Side-chain changes in a nanobody against a G39P N-terminal domain protein

The target was a replicative helicase inhibitor G39P N-terminal domain-containing protein from Pseudomonadota, or possibly one domain of it: MSQYRNELLRNAERITRLHQRINETFPFRGENNEKLKEWEEACRTFHQEYDKLAFPGGLEGAYERILDGDTDAMEAAICFLECRPYFFRSGYMFKDILRIANRAPLTPDQRTRYQKVRSAFEAYKASRTATE

The starting binder was a nanobody of 121 residues: EVQLVESGGGLVQPGRSLTLSCAASGFTSSITIMTWYRQAPGKQRELVAFIYFVGTNYADSVKGRFTISRDNAKNSIYLQMNSLRPEDTALYYCAALKSSSSPGSFASFYWGQGTQVTVSS

This is the structural model for those sequences.
């Protein structure tokens, strides 16, 4: 059982809460210095934590690590695709990782899981188009 | 807005079963991750199980005893809890990450109020 699934869920929740804090503090930022500081701190915390939370091992350099066959990065990538976590800009990451993982030297198990995700995503896209 | 309503909690004897339900309403896009958490008095909230885009996941303490499932037609998830133990006593919450229709858009995170499960002789 990959530990990355729990990490992905936990981190997606954290990013979402940090972003929500920005939204909660934004309307009041002009009232006084304490409210301004609350909003600034919310923004700072979000920017400081995003990279490390957005992908296991950090988002910076993640796609290169996946393509290079890093064992942890490949497994984290497959788990990311299976979970399809939702957080700020996660949709761009999902599409990027879907493309990048296809070219990575996946194990046979990872390749099977990848193909299952790809089939599910095509079905998801088809269902969205049919309801629009 | 998304609202989550848990039900199905109660008082049961050890070894018995319960099914928890969580109904989601008020959304315009698919929810792809839904989660059960629990919190016992004096303890930290812990992850019990979640269902995600392609698959399910369980805490080690409940594997083989609990099963999460989803009914997309009813926008509901369930937690089938078998072989209940006194240590399963907790307030059980469902939570959801709502998808966006746009890849660059926000996610939203929602919680229910919880349903109490008490396992006692």
């Amino acid at each position: 059982m990959s530990q990355y699934r729990n990490e992905l869920l936990r981190n997606a929740e954290r990013i979402t809460r940090l972003h929500q804090r920005i939204n909660e503090t934004f309307p009041f930022r002009g009232e006084n210095n304490e409210k301004l500081k609350e909003w600034e701190e919310a923004c700072r915390t979000f920017h400081q934590e995003y990279d490390k939370l957005a992908f296991p091992g950090g988002l910076e350099g993640a796609y290169e690590r996946i393509l290079d066959g890093d064992t942890d990065a490949m497994e984290a990538a497959i788990c990311f695709l299976e979970c399809r976590p939702y957080f700020f800009r996660s949709g761009y990451m999902f599409k990027d990782i879907l493309r990048i993982a296809n070219r990575a030297p996946l194990t046979p198990d990872q390749r099977t899981r990848y193909q299952k995700v790809r089939s599910a995503f095509e079905a998801y896209k088809a269902s969205r188009t049919a309801t629009e | 807005e998304v609202q989550l309503v848990e039900s199905g909690g109660g008082l049961v004897q050890p070894g018995r079963s319960l099914t928890l339900s969580c109904a989601a309403s008020g959304f315009t896009s698919s929810i792809t991750i839904m989660t059960w958490y629990r919190q016992a008095p004096g303890k930290q909230r812990e992850l019990v199980a979640f269902i995600y885009f392609v698959g399910t996941n369980y805490a080690d303490s409940v594997k083989g005893r609990f099963t999460i499932s989803r009914d997309n037609a009813k926008n509901s998830i369930y937690l089938q809890m078998n072989s209940l133990r006194p240590e399963d006593t907790a307030l059980y919450y469902c939570a959801a990450l709502k998808s966006s229709s746009s890849p660059g858009s926000f996610a939203s995170f929602y919680w229910g109020q919880g349903t109490q499960v008490t396992v006692s002789s």

The site combined helical surfaces of the target with a loop running from Arg84 to Arg89. In the starting model, the nanobody's second binding loop, CDR2, laid Phe50 and Tyr52 against target Arg5, while Phe53 and Val54 made backbone hydrogen bonds with target Glu82. CDR1 and CDR3 both reached target Tyr86, and the framework met target Leu9 and Glu13. Residues are numbered sequentially along each chain, without an antibody numbering scheme.

All structures and binding outcomes here were computed by prediction, and none was measured. Each mutant was built on the best design so far, called the current lead, and compared with it.

1. F106H, in CDR3, ranked about the same as the starting design. The binder's phenylalanine had rested against target His19 and Phe88, and histidine kept only the His19 contact. That suggested that the contact with Phe88 contributed little, or that the more polar ring made up for its loss. The starting design remained the current lead.

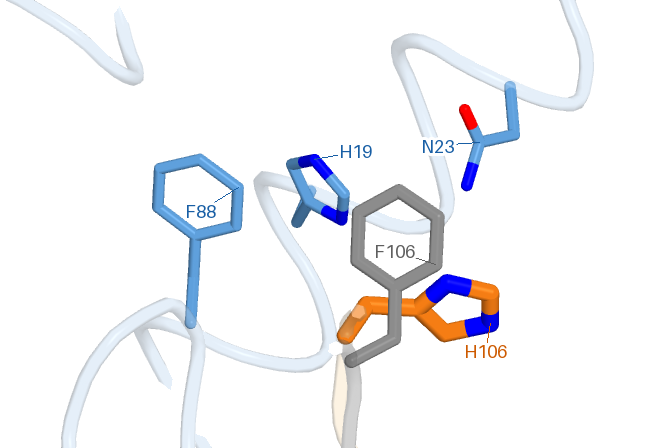
F106H near target His19, Asn23 and Phe88, with the old side chain in gray, the new one in orange and the target's residues in blue. Throughout, dashed lines are the polar contacts of just the one model drawn; some don't hold up in repeat predictions, and the text doesn't count them.

2. Y52H ranked far worse and was dropped. Binder Tyr52 had hydrogen-bonded to target Arg5 and pressed against Arg5, Glu82 and Cys83. With histidine, the nanobody could not be placed reliably on the target, so there were no new contacts to interpret. The shorter ring probably could not supply both the broad face of tyrosine and the reach of its hydroxyl.

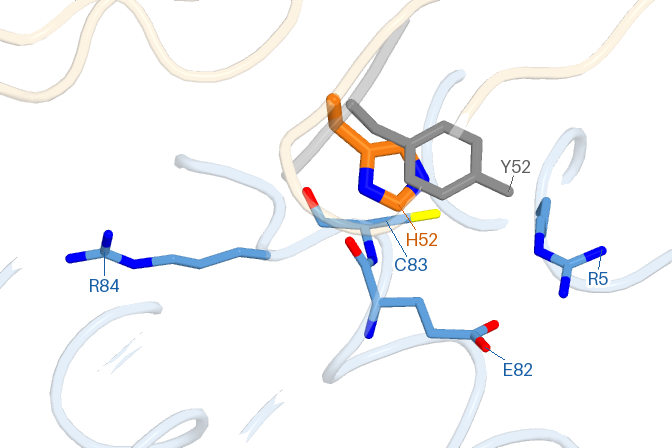
Y52H, with the mutant laid onto the earlier design's pose, beside target Arg5, Glu82, Cys83 and Arg84.

3. With F50N, predicted binding was far weaker, and the current lead kept its phenylalanine. That CDR2 ring had lain against target Arg5 and Leu9, whereas the mutant gave no trustworthy binding arrangement. Leucine and the carbon stem of arginine both offer nonpolar surface, which a small, polar asparagine would be expected to cover poorly.

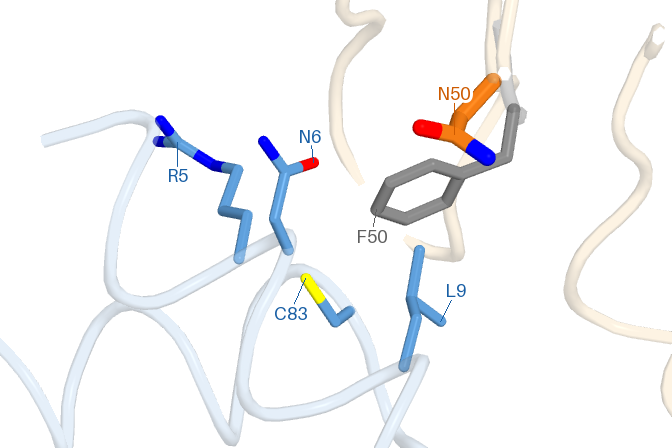
F50N with target Arg5, Asn6, Leu9 and Cys83.

4. K98V ranked better and became the current lead. This CDR3 residue only grazed target Tyr86, whether it was lysine or valine, so the contacts did not explain the gain. One possibility was that replacing a long, charged side chain with a compact, branched one helped the binder's loop hold its shape.

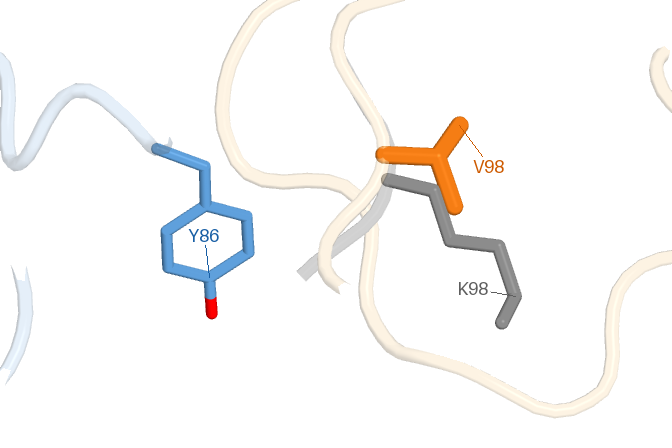
K98V beside target Tyr86.

5. V54G, made on the design that now carried Val98, ranked far worse and was discarded. Binder Val54 had made a backbone hydrogen bond with target Glu82 while leaning on Val117. The glycine mutant had no dependable position on the target. Glycine can form the same backbone bond in principle, so the likely costs were the lost nonpolar contact and extra flexibility in this stretch of CDR2.

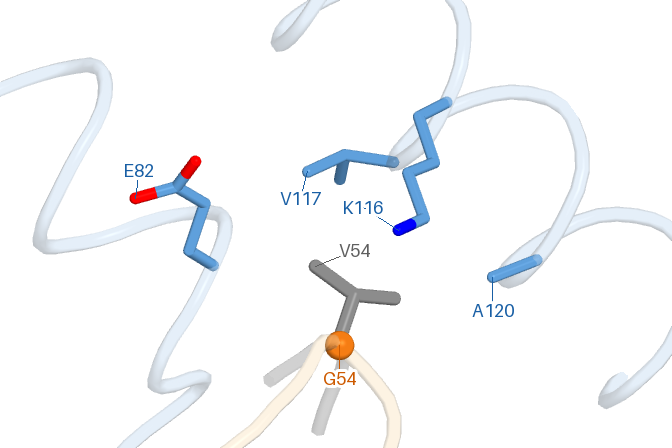
V54G, with the mutant superimposed on the earlier design's pose, near target Glu82, Lys116, Val117 and Ala120.

6. S100G left predicted binding essentially unchanged and was not carried forward. Neither serine nor glycine at this CDR3 position made a lasting contact with the target. Introducing glycine thus had very different consequences at binder positions 54 and 100, plausibly because only the former was engaged in the interface.

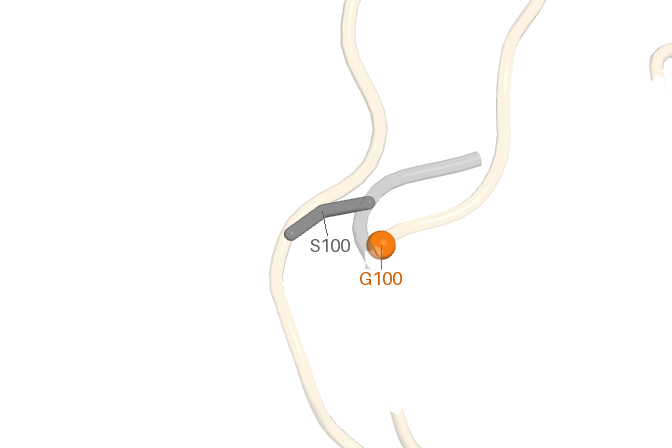
S100G, with no target residue close enough to be drawn.

7. I33V weakened predicted binding, so isoleucine stayed. From CDR1, Ile33 had fitted against target Leu9 and Pro85. Valine, shorter by one carbon, merely brushed those residues, along with Cys83 and Arg84. Binder Phe53 picked up a contact with target Phe94, but that apparently did not compensate for the looser fit on this nonpolar patch.

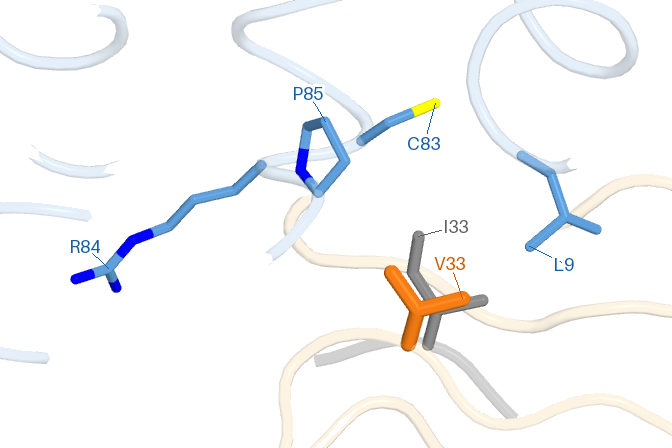
I33V among target Leu9, Cys83, Arg84 and Pro85.

8. F53W ranked worse than the current lead and was set aside. Binder Phe53 had sat against target Arg84, Ala120 and Phe121, with its backbone bonded to that of Glu82. Tryptophan kept that packing, added Phe94 and Val117, and hydrogen-bonded to the target backbone at Leu81 and Glu82. Nearby, binder Val54 gained a backbone hydrogen bond to target Lys116 but lost its hold on Val117, and binder Asn57 settled against target Arg5. The larger ring may have displaced its neighbor, although the contacts alone gave no clear reason for the decline.

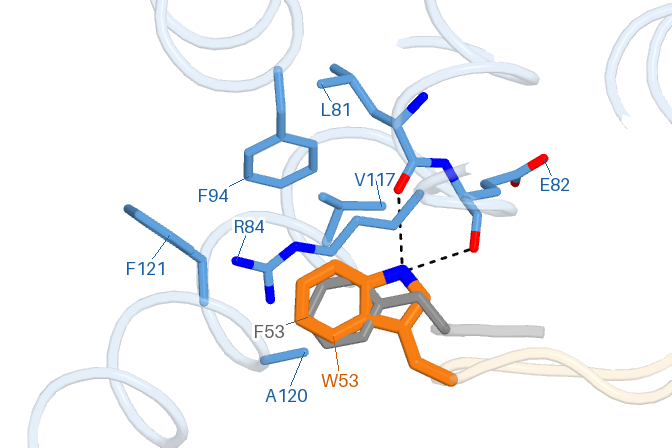
F53W surrounded by target Leu81, Glu82, Arg84, Phe94, Val117, Ala120 and Phe121.

9. N57D gave stronger predicted binding and joined K98V in the current lead. In CDR2, asparagine had hydrogen-bonded to target Asn6. Aspartate instead formed a salt bridge with Arg5 and lay against both Arg5 and Met1. Binder Leu47 and Phe50 also gained contact with target Met1, and binder Phe109 with target Leu9. Meanwhile, binder Tyr37 lost its hydrogen bond to target Glu13, and binder Leu97 came away from target Thr16. Since the change added a negative charge at almost constant size, pairing with the arginine was the simplest explanation.

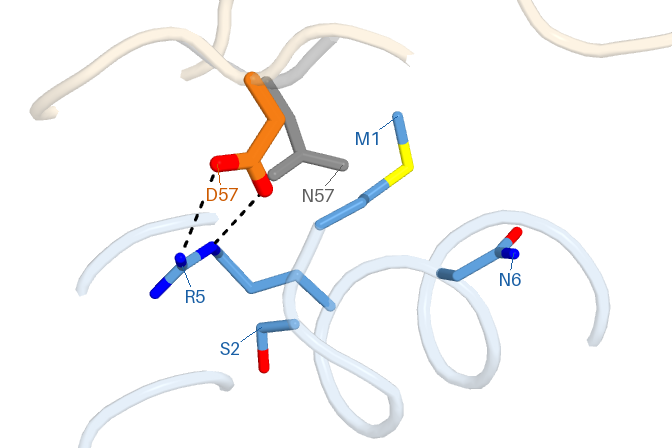
N57D with target Met1, Ser2, Arg5 and Asn6.

10. F109L, in CDR3, ranked better and was carried forward. Phenylalanine had touched target Leu9 and Glu13, while leucine touched only Glu13. Elsewhere, binder Tyr37 recovered its hydrogen bond to Glu13, and binder Phe53 gained a backbone bond with target Cys83 and a contact with Tyr124. Binder Leu97 lost contact with target Tyr86. The smaller side chain, still nonpolar, may have left room for the rest of the interface to settle.

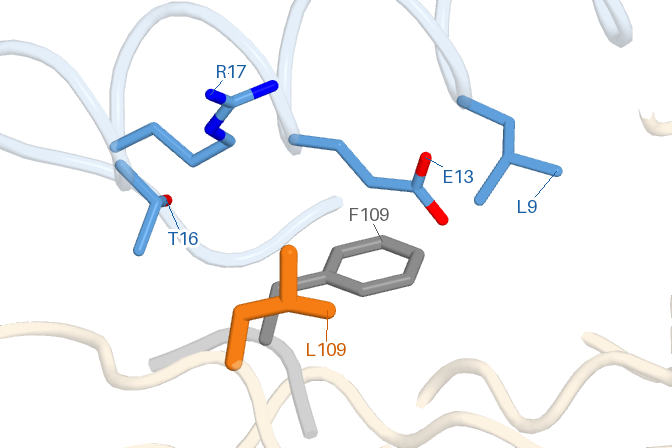
F109L near target Leu9, Glu13, Thr16 and Arg17.

11. F50Y made predicted binding far weaker and was rejected. In the current lead, Phe50 had contacted target Met1, Arg5 and Leu9. Tyrosine retained Leu9 and formed a hydrogen bond to Asn6, and binder Phe53 gained target Phe94. However, the hydrogen bonds from binder Tyr52 to target Arg5 and from binder Ser30 to target Tyr86 disappeared, as did the contact of binder Leu47 with target Met1. Together with F50N, this suggested that position 50 needed a closely fitting nonpolar ring, with little tolerance even for an added hydroxyl.

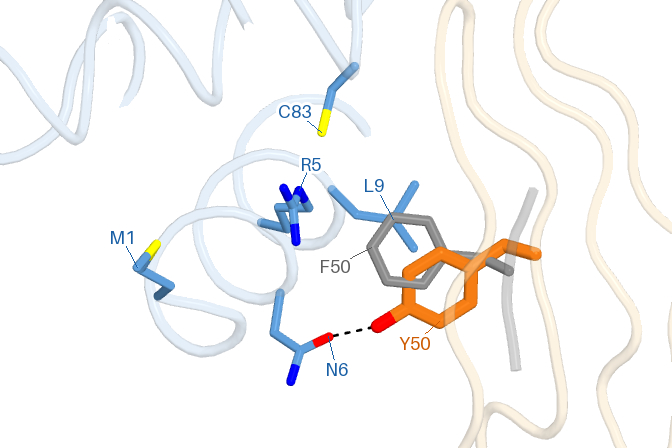
F50Y with target Met1, Arg5, Asn6, Leu9 and Cys83.

12. T32G ranked better, and this mutant took over as the current lead. In CDR1, threonine had hydrogen-bonded to the backbone of target Arg84 and rested on Arg84 and Tyr86. Glycine only skimmed Tyr86. Binder Phe50 also lost target Met1, and binder Phe53 lost its backbone bond with target Cys83. These losses could not account for an improvement. Perhaps glycine relieved crowding against the target loop or allowed a more relaxed backbone shape.

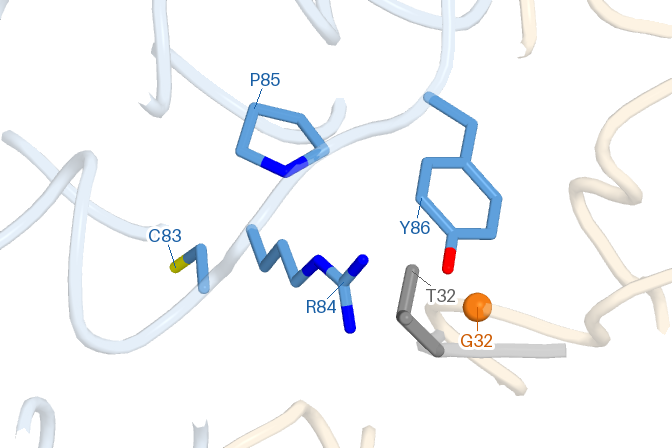
T32G beside target Cys83, Arg84, Pro85 and Tyr86.

13. S105W made no appreciable difference to the ranking, and serine was retained. This CDR3 serine had shared a backbone hydrogen bond with target Arg89, whereas tryptophan lay against target Tyr92 instead. The new aromatic contact may have been worth roughly as much as the bond it replaced.

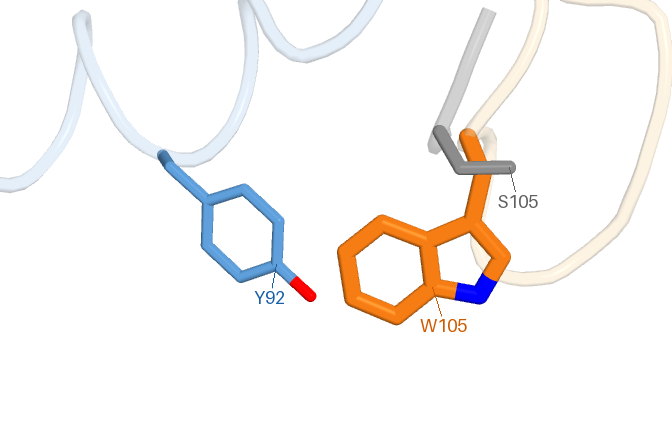
S105W next to target Tyr92.

14. S30N ranked about level with the current lead and was not adopted. In CDR1, serine had both touched and hydrogen-bonded to target Tyr86. Asparagine stayed against Tyr86 but reached target Tyr124 and moved the hydrogen bond there, while binder Asp57 gained packing against target Arg5. Either small polar residue seemed able to find a tyrosine partner.

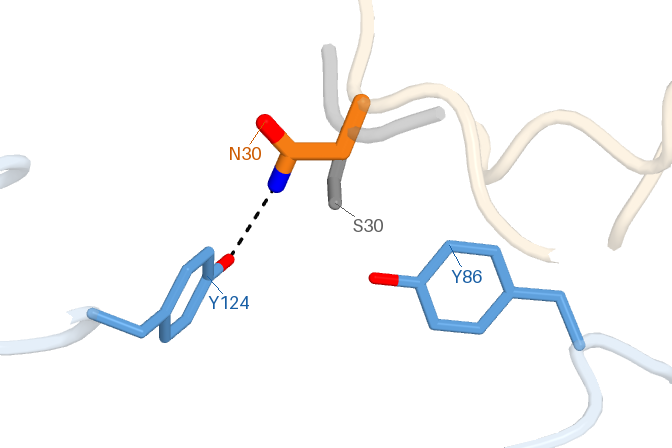
S30N with target Tyr86 and Tyr124.

15. After S102Y, predicted binding was much the same, and the current lead stood. Neither the serine nor the tyrosine at this CDR3 position held a consistent contact with the target. The large ring presumably offered no benefit because it had no target surface to cover.

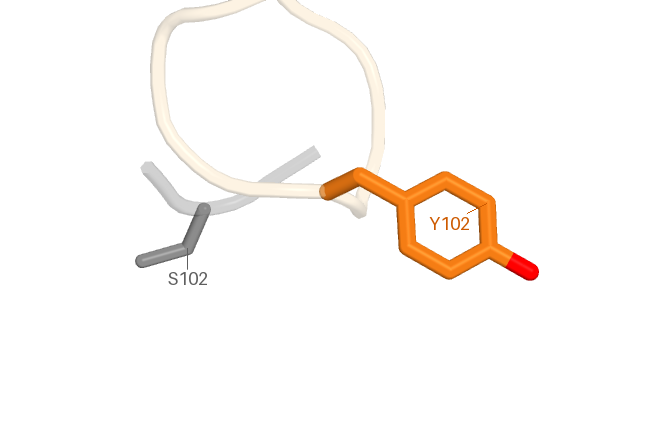
S102Y, with the old binder laid onto the new pose and no target residue near enough to be drawn.

The best design overall carried T32G+N57D+K98V+F109L. It ranked far better than the start, and its interface was predicted with confidence.

Its sequence was: EVQLVESGGGLVQPGRSLTLSCAASGFTSSIGIMTWYRQAPGKQRELVAFIYFVGTDYADSVKGRFTISRDNAKNSIYLQMNSLRPEDTALYYCAALVSSSSPGSFASLYWGQGTQVTVSS

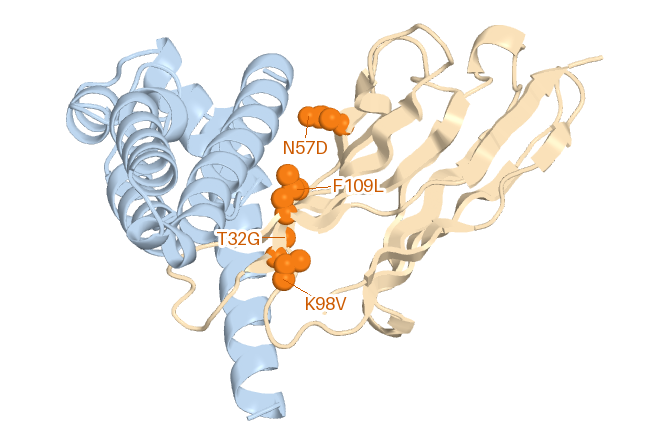
The whole final complex, with the target in pale blue, the binder in pale orange and the side chains that differ from the start as orange spheres.

So what did this target want from a binder? Above all, the predictions favored a precisely fitted CDR2. That meant a nonpolar phenylalanine at binder position 50 against target Arg5 and Leu9, a tyrosine at 52 hydrogen-bonded to Arg5, and a valine at 54 against Val117. Phenylalanine was preferred to tryptophan at 53, and the backbone at 53 and 54 paired with target Glu82. At binder position 57, a negative charge within reach of target Arg5 was favored over the neutral amide.

Around that core, the predictions favored the full length of isoleucine at binder position 33, over target Leu9 and Pro85. Smaller residues did better elsewhere: glycine at 32, valine at 98 and leucine at 109, though the contacts explained those preferences only partly or not at all. Binder positions 30, 100, 102, 105 and 106 each tolerated the one alternative tried, without gain.

The changes to avoid, by these predictions, were shrinking binder residues 33, 52 or 54, adding polarity at 50, and enlarging the ring at 53. Extra contacts were an unreliable guide, since some mutants gained hydrogen bonds and ranked worse, while another gave them up and ranked better.